# Fitting an antibody to a PadR-family surface

A surface that mixes charged side chains, nonpolar patches and an exposed loop poses a chemical problem: a binder must cover the greasy parts without leaving polar groups stripped of water and unpaired. Here an antibody Fv faced such a site on a transcription regulator PadR N-terminal domain-containing protein. Nothing below was measured; every structure and effect was predicted.

Target sequence: MTEQMQVQLKKGALEMCVLALLARGESYAYEIASALSSGVGMGEGTIYPLMRRMQDDKLVETRLAESNSGPPRKYYRLTAAGRSAFAAQKREWRAFTTAVDTLLGER

Starting Fv: VH: QVQLVQSGAEVKKPGASVKVSCKAFGYTFADYGLHWVRQAPGQGLEWVGWIDPDDGITNYAQKFQGRVTMTRDTSISTAYMELSRLRSDDTAVYYCARQITIAEAKYIWGQGTMVTVSS VL: DIQMTQSPSSVSASVGDRVTIACRASESVLIFLNWYQQRPGKAPQLLIYAISKLGSGVPSRFSGSGSGTDFTLTINSLQPEDFATYYCQQDDIESWTFGGGTKLEIK

Predicted starting complex, target first:
Amino acid sequence: MTEQMQVQLKKGALEMCVLALLARGESYAYEIASALSSGVGMGEGTIYPLMRRMQDDKLVETRLAESNSGPPRKYYRLTAAGRSAFAAQKREWRAFTTAVDTLLGER
Amino acid sequence: QVQLVQSGAEVKKPGASVKVSCKAFGYTFADYGLHWVRQAPGQGLEWVGWIDPDDGITNYAQKFQGRVTMTRDTSISTAYMELSRLRSDDTAVYYCARQITIAEAKYIWGQGTMVTVSS
Amino acid sequence: DIQMTQSPSSVSASVGDRVTIACRASESVLIFLNWYQQRPGKAPQLLIYAISKLGSGVPSRFSGSGSGTDFTLTINSLQPEDFATYYCQQDDIESWTFGGGTKLEIK
């Protein structure tokens, strides 16, 4: 099995993973990227373009906040549409993975 | 100032119900999940359940399923936990606690509410 | 449900000692592993989040490490205020699970 196939499987869920992290509360872009890199092994080169697309799709919004040290930080948070997308994607993912596991003989 | 303030101590008899409140200050109540955790005297921490204040969806620990109800009133930034058919082993301090974000480790737990169940 | 197992259940130590506390999850918790400190009669206080990140105001003598299912809290150069009970916690969006706790007592 190639690394290319593994990357494609992960891409199918990556938006949902970003939504899941932000469902905990607003966060900085680099914390999101770091968490996904550590947790699911996706690199920054994939994560930042995805987050820009999610902002364009109005699933997330940003605000600048002052920092006690260094430049202002850019927080990402879910919009109402983002919360709805997360709930829907979570349901669909559970249904899909259950079906795949049945076909693979894992149930 | 960000804080969670809980209702006062309660003394109940077995078979009764108790409803504990948790009022949020200093943050947008609907934006963060709220957990309830209890601790019996001399015992460890035990998760009771969670509520999403935005839409009111809940998830309860299996042990409390059927006996616990979590609600909220967003107009006053207040969450509630009701535990019914109380038993003596429900005697505990009950805490509300806000979901931790990945960006900032702002820990926000209420002061706790002692619930005593005795005949 | 995820089970969290802490060891030891108690430890006696002297000021200046190095103490380690172990936590094992029944399945992978990714990065969502936290540590709390609780002094008698007080609410728990966040010590470590995301395996190894220090909570606000937490001294650098505390550190967390581990991955997947096996995690460790380390206290270097134990101080009098560190005698407390410590809990590990799995931190899902919609559910939490705590370890059984480790009571750290002064020798």
């Amino acid at each position: 099995m190639t690394e290319q196939m593994q990357v494609q499987l992960k891409k199918g869920a990556l938006e949902m993973c970003v939504l899941a992290l932000l469902a905990r509360g607003e966060s900085y872009a680099y914390e999101i990227a770091s968490a996904l890199s550590s947790g699911v092994g996706m690199g920054e080169g994939t994560i930042y373009p995805l987050m820009r697309r999610m902002q364009d799709d109005k699933l997330v919004e940003t605000r600048l906040a002052e920092s006690n040290s260094g430049p202002p930080r850019k927080y990402y948070r879910l919009t109402a549409a983002g919360r709805s997308a997360f709930a829907a994607q979570k349901r669909e993912w559970r249904a899909f993975t259950t079906a795949v596991d049945t076909l693979l003989g894992e149930r | 100032q960000v804080q969670l303030v809980q209702s006062g101590a309660e003394v109940k008899k077995p078979g009764a119900s108790v409803k504990v409140s948790c009022k949020a200050f200093g943050y947008t109540f609907a934006d963060y999940g709220l957990h309830w955790v209890r601790q019996a005297p001399g015992q460890g921490l035990e998760w009771v359940g969670w509520i999403d204040p935005d839409d009111g969806i809940t998830n309860y620990a299996q042990k409390f399923q059927g006996r616990v109800t979590m609600t909220r009133d967003t107009s006053i930034s207040t969450a509630y936990m009701e535990l019914s058919r109380l038993r003596s082993d429900d005697t505990a301090v009950y805490y509300c606690a806000r979901q931790i974000t990945i960006a900032e480790a702002k820990y926000i737990w209420g002061q706790g509410t002692m619930v005593t169940v005795s005949s | 449900d995820i089970q969290m197992t802490q060891s030891p259940s108690s430890v006696s130590a002297s000021v200046g000692d190095r103490v380690t506390i172990a936590c094992r999850a029944s399945e992978s918790v990714l990065i969502f592993l936290n540590w709390y400190q609780q002094r008698p009669g007080k609410a728990p206080q966040l010590l470590i989040y995301a395996i190894s990140k220090l909570g606000s105001g937490v001294p650098s003598r505390f550190s967390g490490s581990g991955s997947g299912t096996d995690f460790t809290l380390t206290i270097n150069s134990l101080q009098p205020e560190d005698f407390a009970t410590y809990y590990c916690q799995q931190d899902d969006i919609e559910s939490w699970t705590f370890g059984g706790g480790t009571k750290l007592e002064i020798k």

Numbering runs sequentially along each chain. Antibody residues are marked VH or VL, and unmarked residues belong to the target. Each round was compared with the template, the best design so far, and substitutions were carried forward only where stated.

## 1. VL I31L/D92N

The predicted change in binding for VL I31L/D92N was negligible. Leucine at VL 31 rested against A35 as isoleucine had, and VL 92 only grazed R24 with or without its charge. Both conservative substitutions preserved the existing contacts.

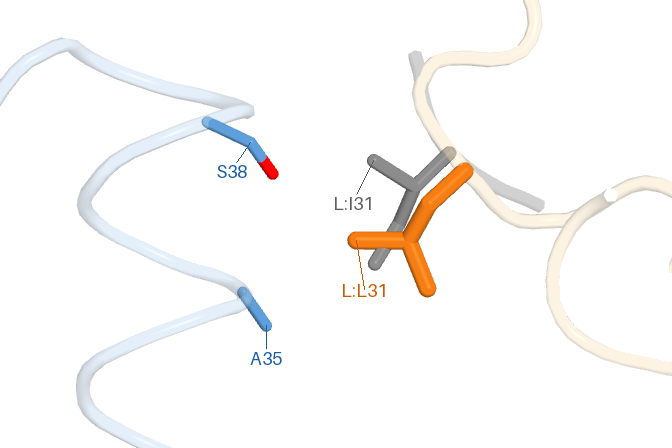
VL I31L beside A35 and S38, with the old side chain gray, the new one orange and target residues blue. Throughout, dashed lines are the polar contacts of just the one model drawn; the description keeps to bonds found in a majority of the models.

## 2. VH D31S/E104T with VL I93V

With VH D31S/E104T and VL I93V, affinity was expected to fall. In the template, VH D31 formed salt bridges with R77 and R83, VH E104 hydrogen-bonded to Y75, and VL I93 covered A20, R24 and F86. The variant could not be placed reliably; lost charge or shorter reach could have been responsible.

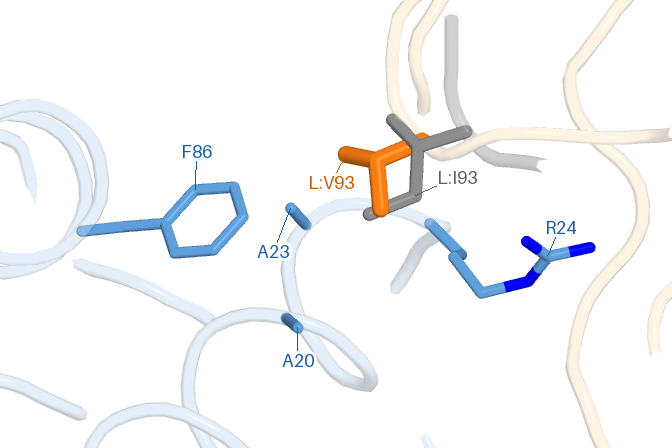
VL I93V with target residues A20, A23, R24 and F86.

## 3. VH E104W with VL D92Y/E94Q

The variant combining VH E104W and VL D92Y/E94Q was one to drop, predicted to bind far worse. The original acids had bonded to Y75, brushed R24 and paired with K90, respectively. No dependable pose emerged, so the cost of added bulk could not be separated from that of lost charge.

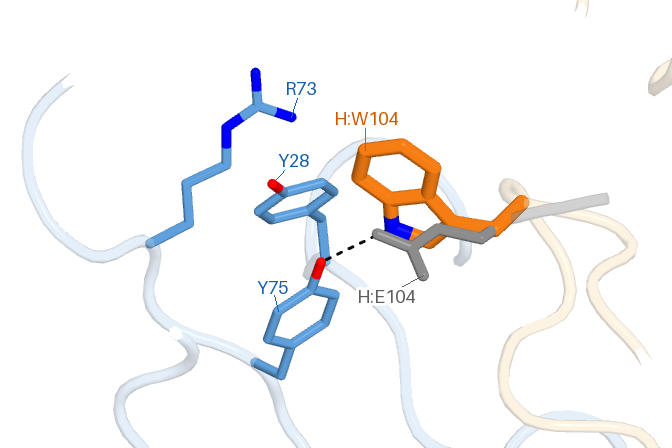
VH E104W with target residues Y28, R73 and Y75.

## 4. VL F32L

Against the target, VL F32L was predicted to perform far worse than the template. The phenylalanine had lain against L21 and R24, whereas the leucine variant had no reliable placement. Nonpolar character alone seemed insufficient, perhaps because a broad, flat ring can cover a leucine and an arginine together.

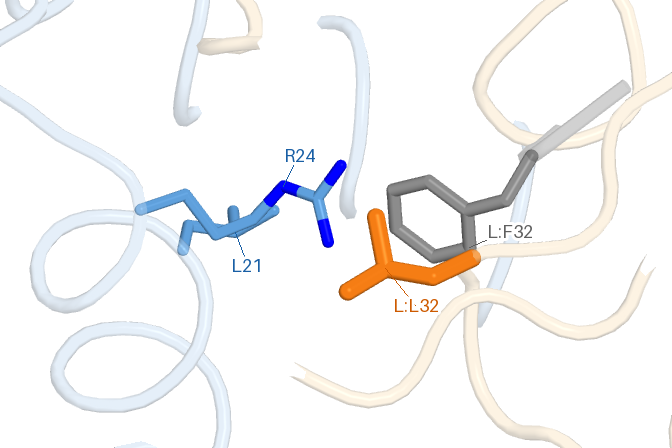
VL F32L with target residues L21 and R24.

## 5. VH T101S

The computed outcome for VH T101S was a gain in binding. Serine kept threonine's contact with G25 and added a hydrogen bond to the backbone of E26. Removing the methyl group probably let the hydroxyl turn toward the target's loop. This variant became the template.

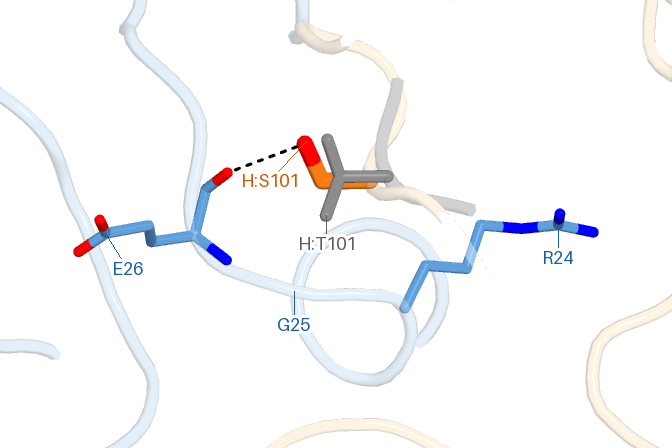
VH T101S with target residues R24, G25 and E26.

## 6. VL F32T

For VL F32T, the modelled verdict was strongly destabilizing for binding. Threonine still met R24 but lost L21, and a new contact between VH A103 and E31 did not compensate. Together with round 4, this suggested that the ring's size and shape mattered.

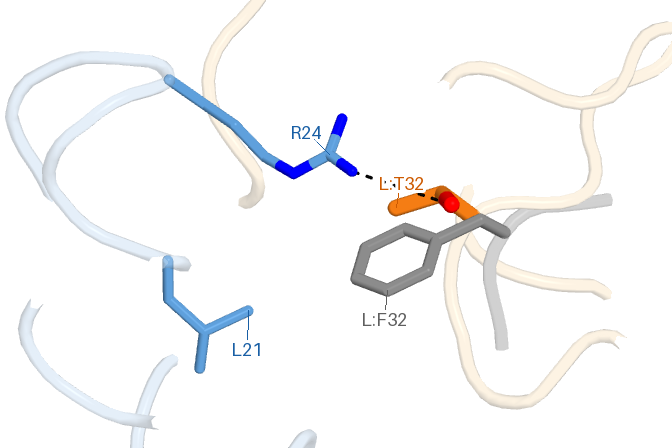
VL F32T with target residues L21 and R24.

## 7. VH D54F/I100L

VH D54F/I100L increased predicted binding. Aspartate at VH 54 had only skimmed R83, while phenylalanine settled against both A80 and R83; VH 100 stayed at the fringe of R24. The ring was the likelier contributor, since arginine offers packing surface as well as charge, although neither substitution was tested alone. Both entered the template.

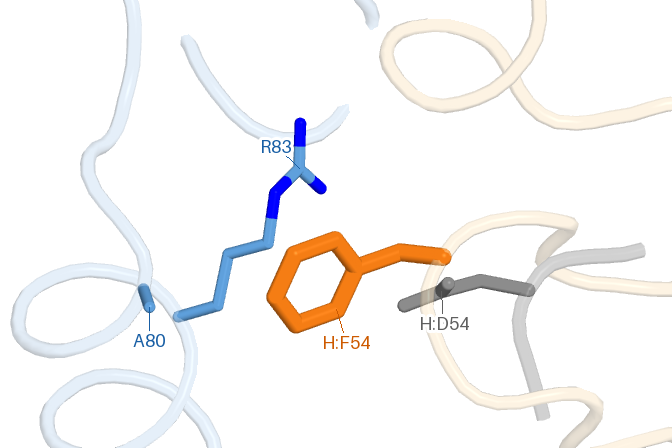
VH D54F with target residues A80 and R83.

## 8. VH F54H/E104A

With VH F54H/E104A, affinity was expected to stay about level. Histidine lost A80 but still lay against R83, suggesting that a smaller ring could serve. VH E104 had no stable contact in this template, and alanine made none either.

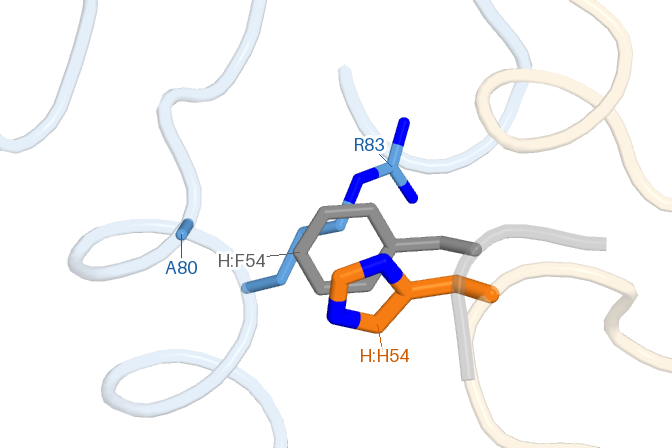
VH F54H with target residues A80 and R83.

## 9. VH Y32H/F54D

The VH Y32H/F54D variant was set aside as a weaker predicted binder. Tyrosine at VH 32 had leaned on R24 and G25, which histidine scarcely reached. Aspartate at VH 54 gave up A80 and most of the contact with R83. Either loss of packing could have contributed.

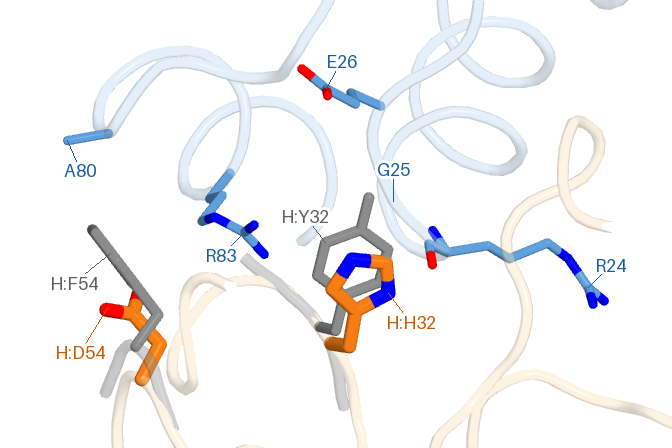
VH Y32H/F54D with target residues R24, G25, E26, A80 and R83.

## 10. VH S101D

VH S101D performed far worse than the template in the predictions. Serine had fitted against G25 and bonded to the E26 backbone; the variant gave no trustworthy pose. A larger, negatively charged group probably fitted poorly so close to backbone oxygens and an acidic residue.

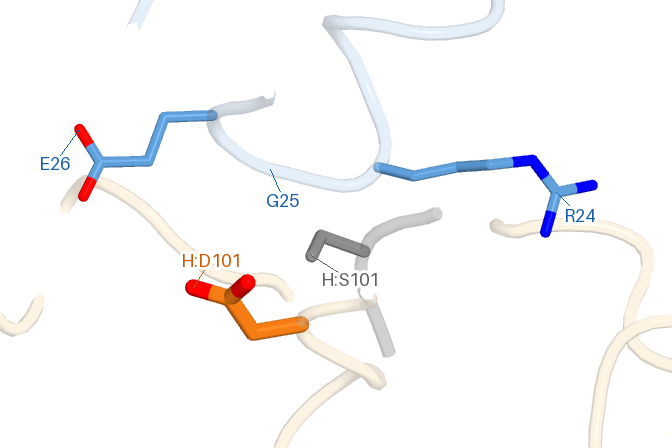
VH S101D laid onto the template's pose, with target residues R24, G25 and E26.

## 11. VH A103P with VL D92E

The predicted outcome for VH A103P with VL D92E was a large loss of binding. VH A103 had nestled against S27 and Y28, while VL D92 hardly met R24. Proline may have distorted CDR-H3, but the variant's placement was uncertain and neither substitution was isolated.

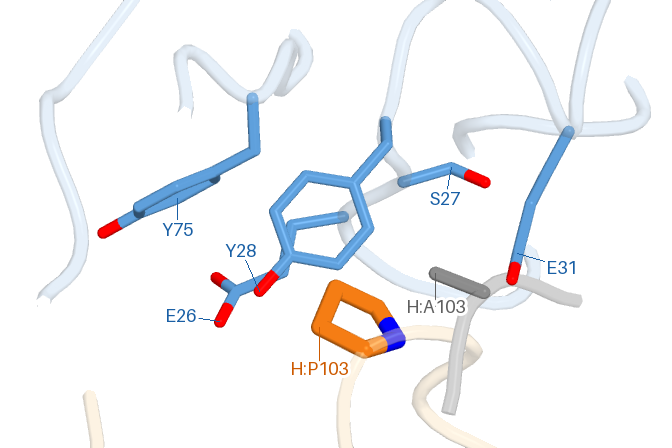
VH A103P with target residues E26, S27, Y28, E31 and Y75.

## 12. VH A30T/D55F/I57N

VH A30T/D55F/I57N was computed to stabilize binding. Phenylalanine at VH 55 lay against R83, where aspartate had made no lasting contact. VH 30 still only brushed R83, and VH 57 remained without a steady partner. A second ring on that arginine plausibly explained the gain, though it was not tested alone. All three substitutions joined the template.

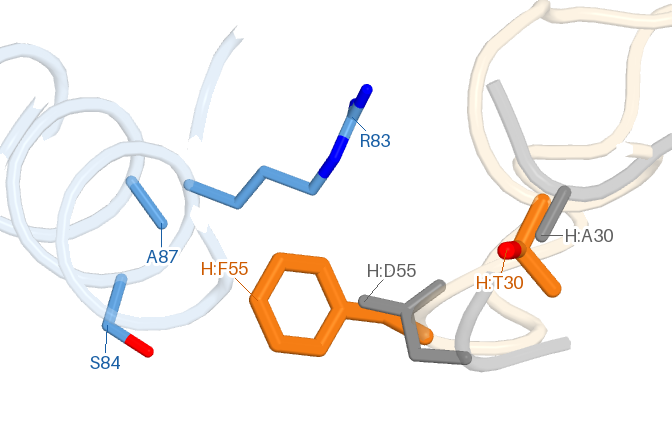
VH A30T/D55F with target residues R83, S84 and A87.

## 13. VH Q99Y with VL I31Q

VH Q99Y with VL I31Q sharply decreased predicted binding. VH Q99 had contacted R24 and VL I31 had covered A35, but the new contacts could not be assigned. Tyrosine may have crowded the arginine, or polar glutamine may have suited the alanine poorly.

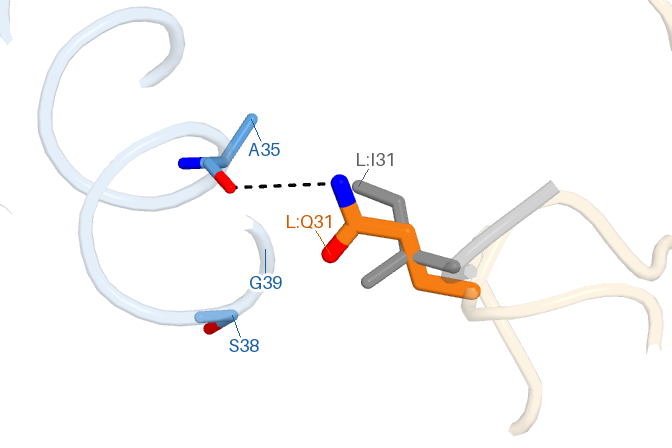
VL I31Q with target residues A35, S38 and G39.

## 14. VH S101T with VL E94R

With VH S101T and VL E94R, affinity was expected to decline. Threonine kept G25 but lost the hydrogen bond to the E26 backbone. At VL 94, a salt bridge with K90 gave way to two neighboring positive charges. Both changes looked unfavorable, though their shares were unresolved.

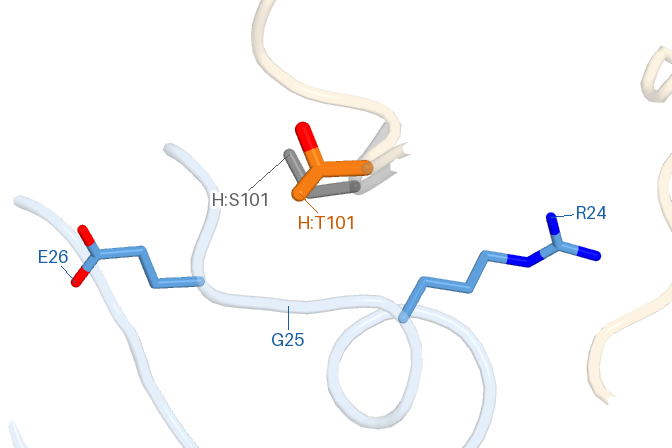
VH S101T with target residues R24, G25 and E26.

## 15. VH Y32H/I102Y with VL F32D

The variant carrying VH Y32H/I102Y and VL F32D was discarded, with far weaker predicted binding. VH Y32 had touched G25, VH I102 had fitted among L21, S27, E31 and I32, and VL F32 had spanned L21 and R24. No credible pose remained. Earlier rounds made the lost VL ring a suspect, so this said little about VH 102 alone.

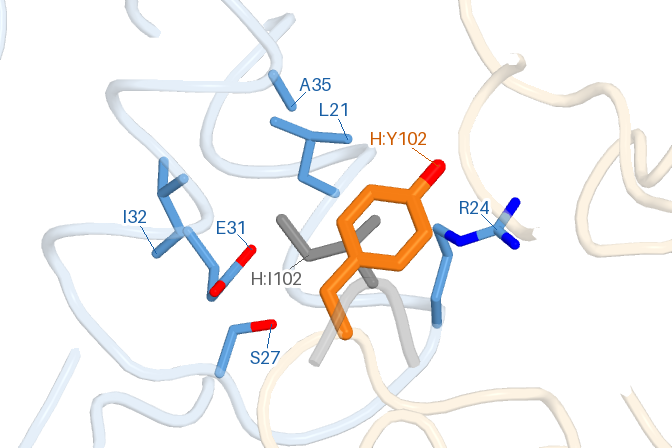
VH I102Y with target residues L21, R24, S27, E31, I32 and A35.

## 16. VL I31M/F32R

Against the target, VL I31M/F32R was modelled to fare far worse than the template. The original pair had covered A35, L21 and R24; their replacements could not be positioned with confidence. Arginine removed the ring and may also have repelled R24, while methionine's part was unknown.

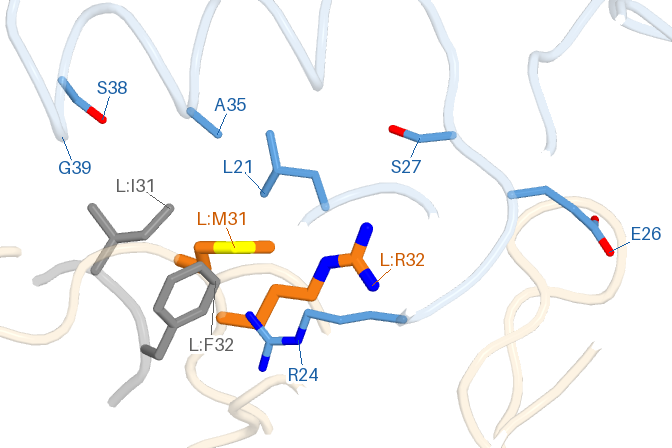
VL I31M/F32R with target residues including L21, R24 and A35.

## 17. VH S101T/Y107D

The predicted binding outcome for VH S101T/Y107D was a wash. Threonine again kept G25 and lost the bond to E26, while VH 107 had no persistent contact before or after. The contacts did not explain why this loss carried no clear cost, given round 5.

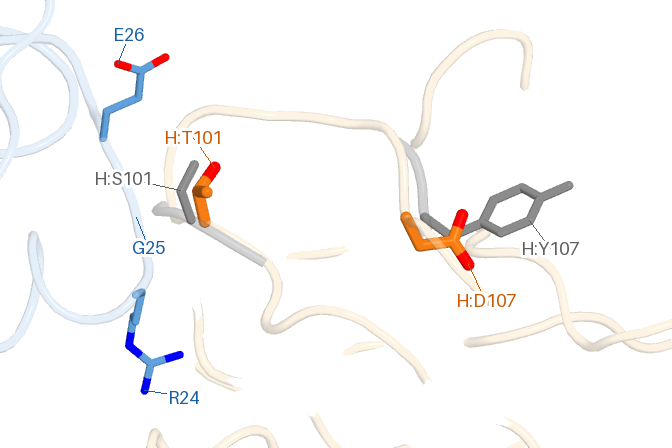
VH S101T/Y107D with target residues R24, G25 and E26.

## The best design

The template from round 12 ranked highest, carrying VH A30T/D54F/D55F/I57N/I100L/T101S and an unchanged VL. It was predicted to bind far better than the start, with moderate confidence in the modelled interface.

Final Fv: VH: QVQLVQSGAEVKKPGASVKVSCKAFGYTFTDYGLHWVRQAPGQGLEWVGWIDPFFGNTNYAQKFQGRVTMTRDTSISTAYMELSRLRSDDTAVYYCARQLSIAEAKYIWGQGTMVTVSS VL: DIQMTQSPSSVSASVGDRVTIACRASESVLIFLNWYQQRPGKAPQLLIYAISKLGSGVPSRFSGSGSGTDFTLTINSLQPEDFATYYCQQDDIESWTFGGGTKLEIK

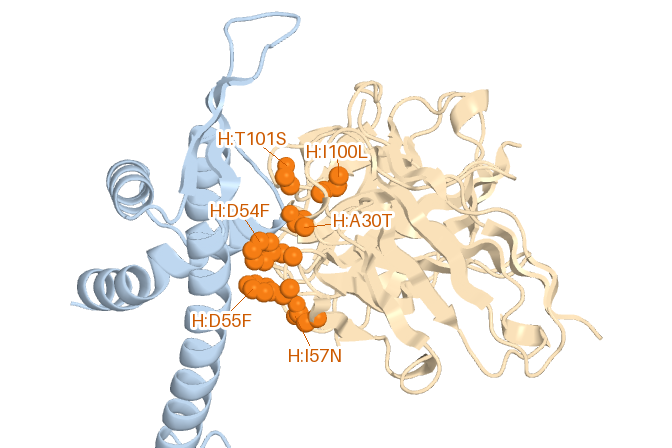
The final complex, with the target pale blue, the binder pale orange and side chains that differ from the start as orange spheres.

## What this target wants

The predictions favored nonpolar packing around L21 and R24, supplied by VL F32, VL I93 and VH I102. The evidence was clearest for the ring at VL 32, where leucine and threonine each caused a large predicted loss. Nearby, isoleucine or leucine at VL 31 suited A35.

Along the loop from G25 to Y28, the models favored small residues: alanine at VH 103 and a hydrogen-bonding serine at VH 101, although threonine was tolerated in one combination. Beside R83, designs with rings at VH 54 and VH 55 ranked above those with aspartates.

The best model also retained complementary charges: VH D31 with R77 and R83, VL D91 with R24, VL E94 with K90, and VL K53 with E31. The predictions argued against aspartate at VH 101 and against losing the VL 32 ring. From combined substitutions only, they also cautioned against proline at VH 103, bulky rings at VH 99 or VH 102, and a positive charge facing K90.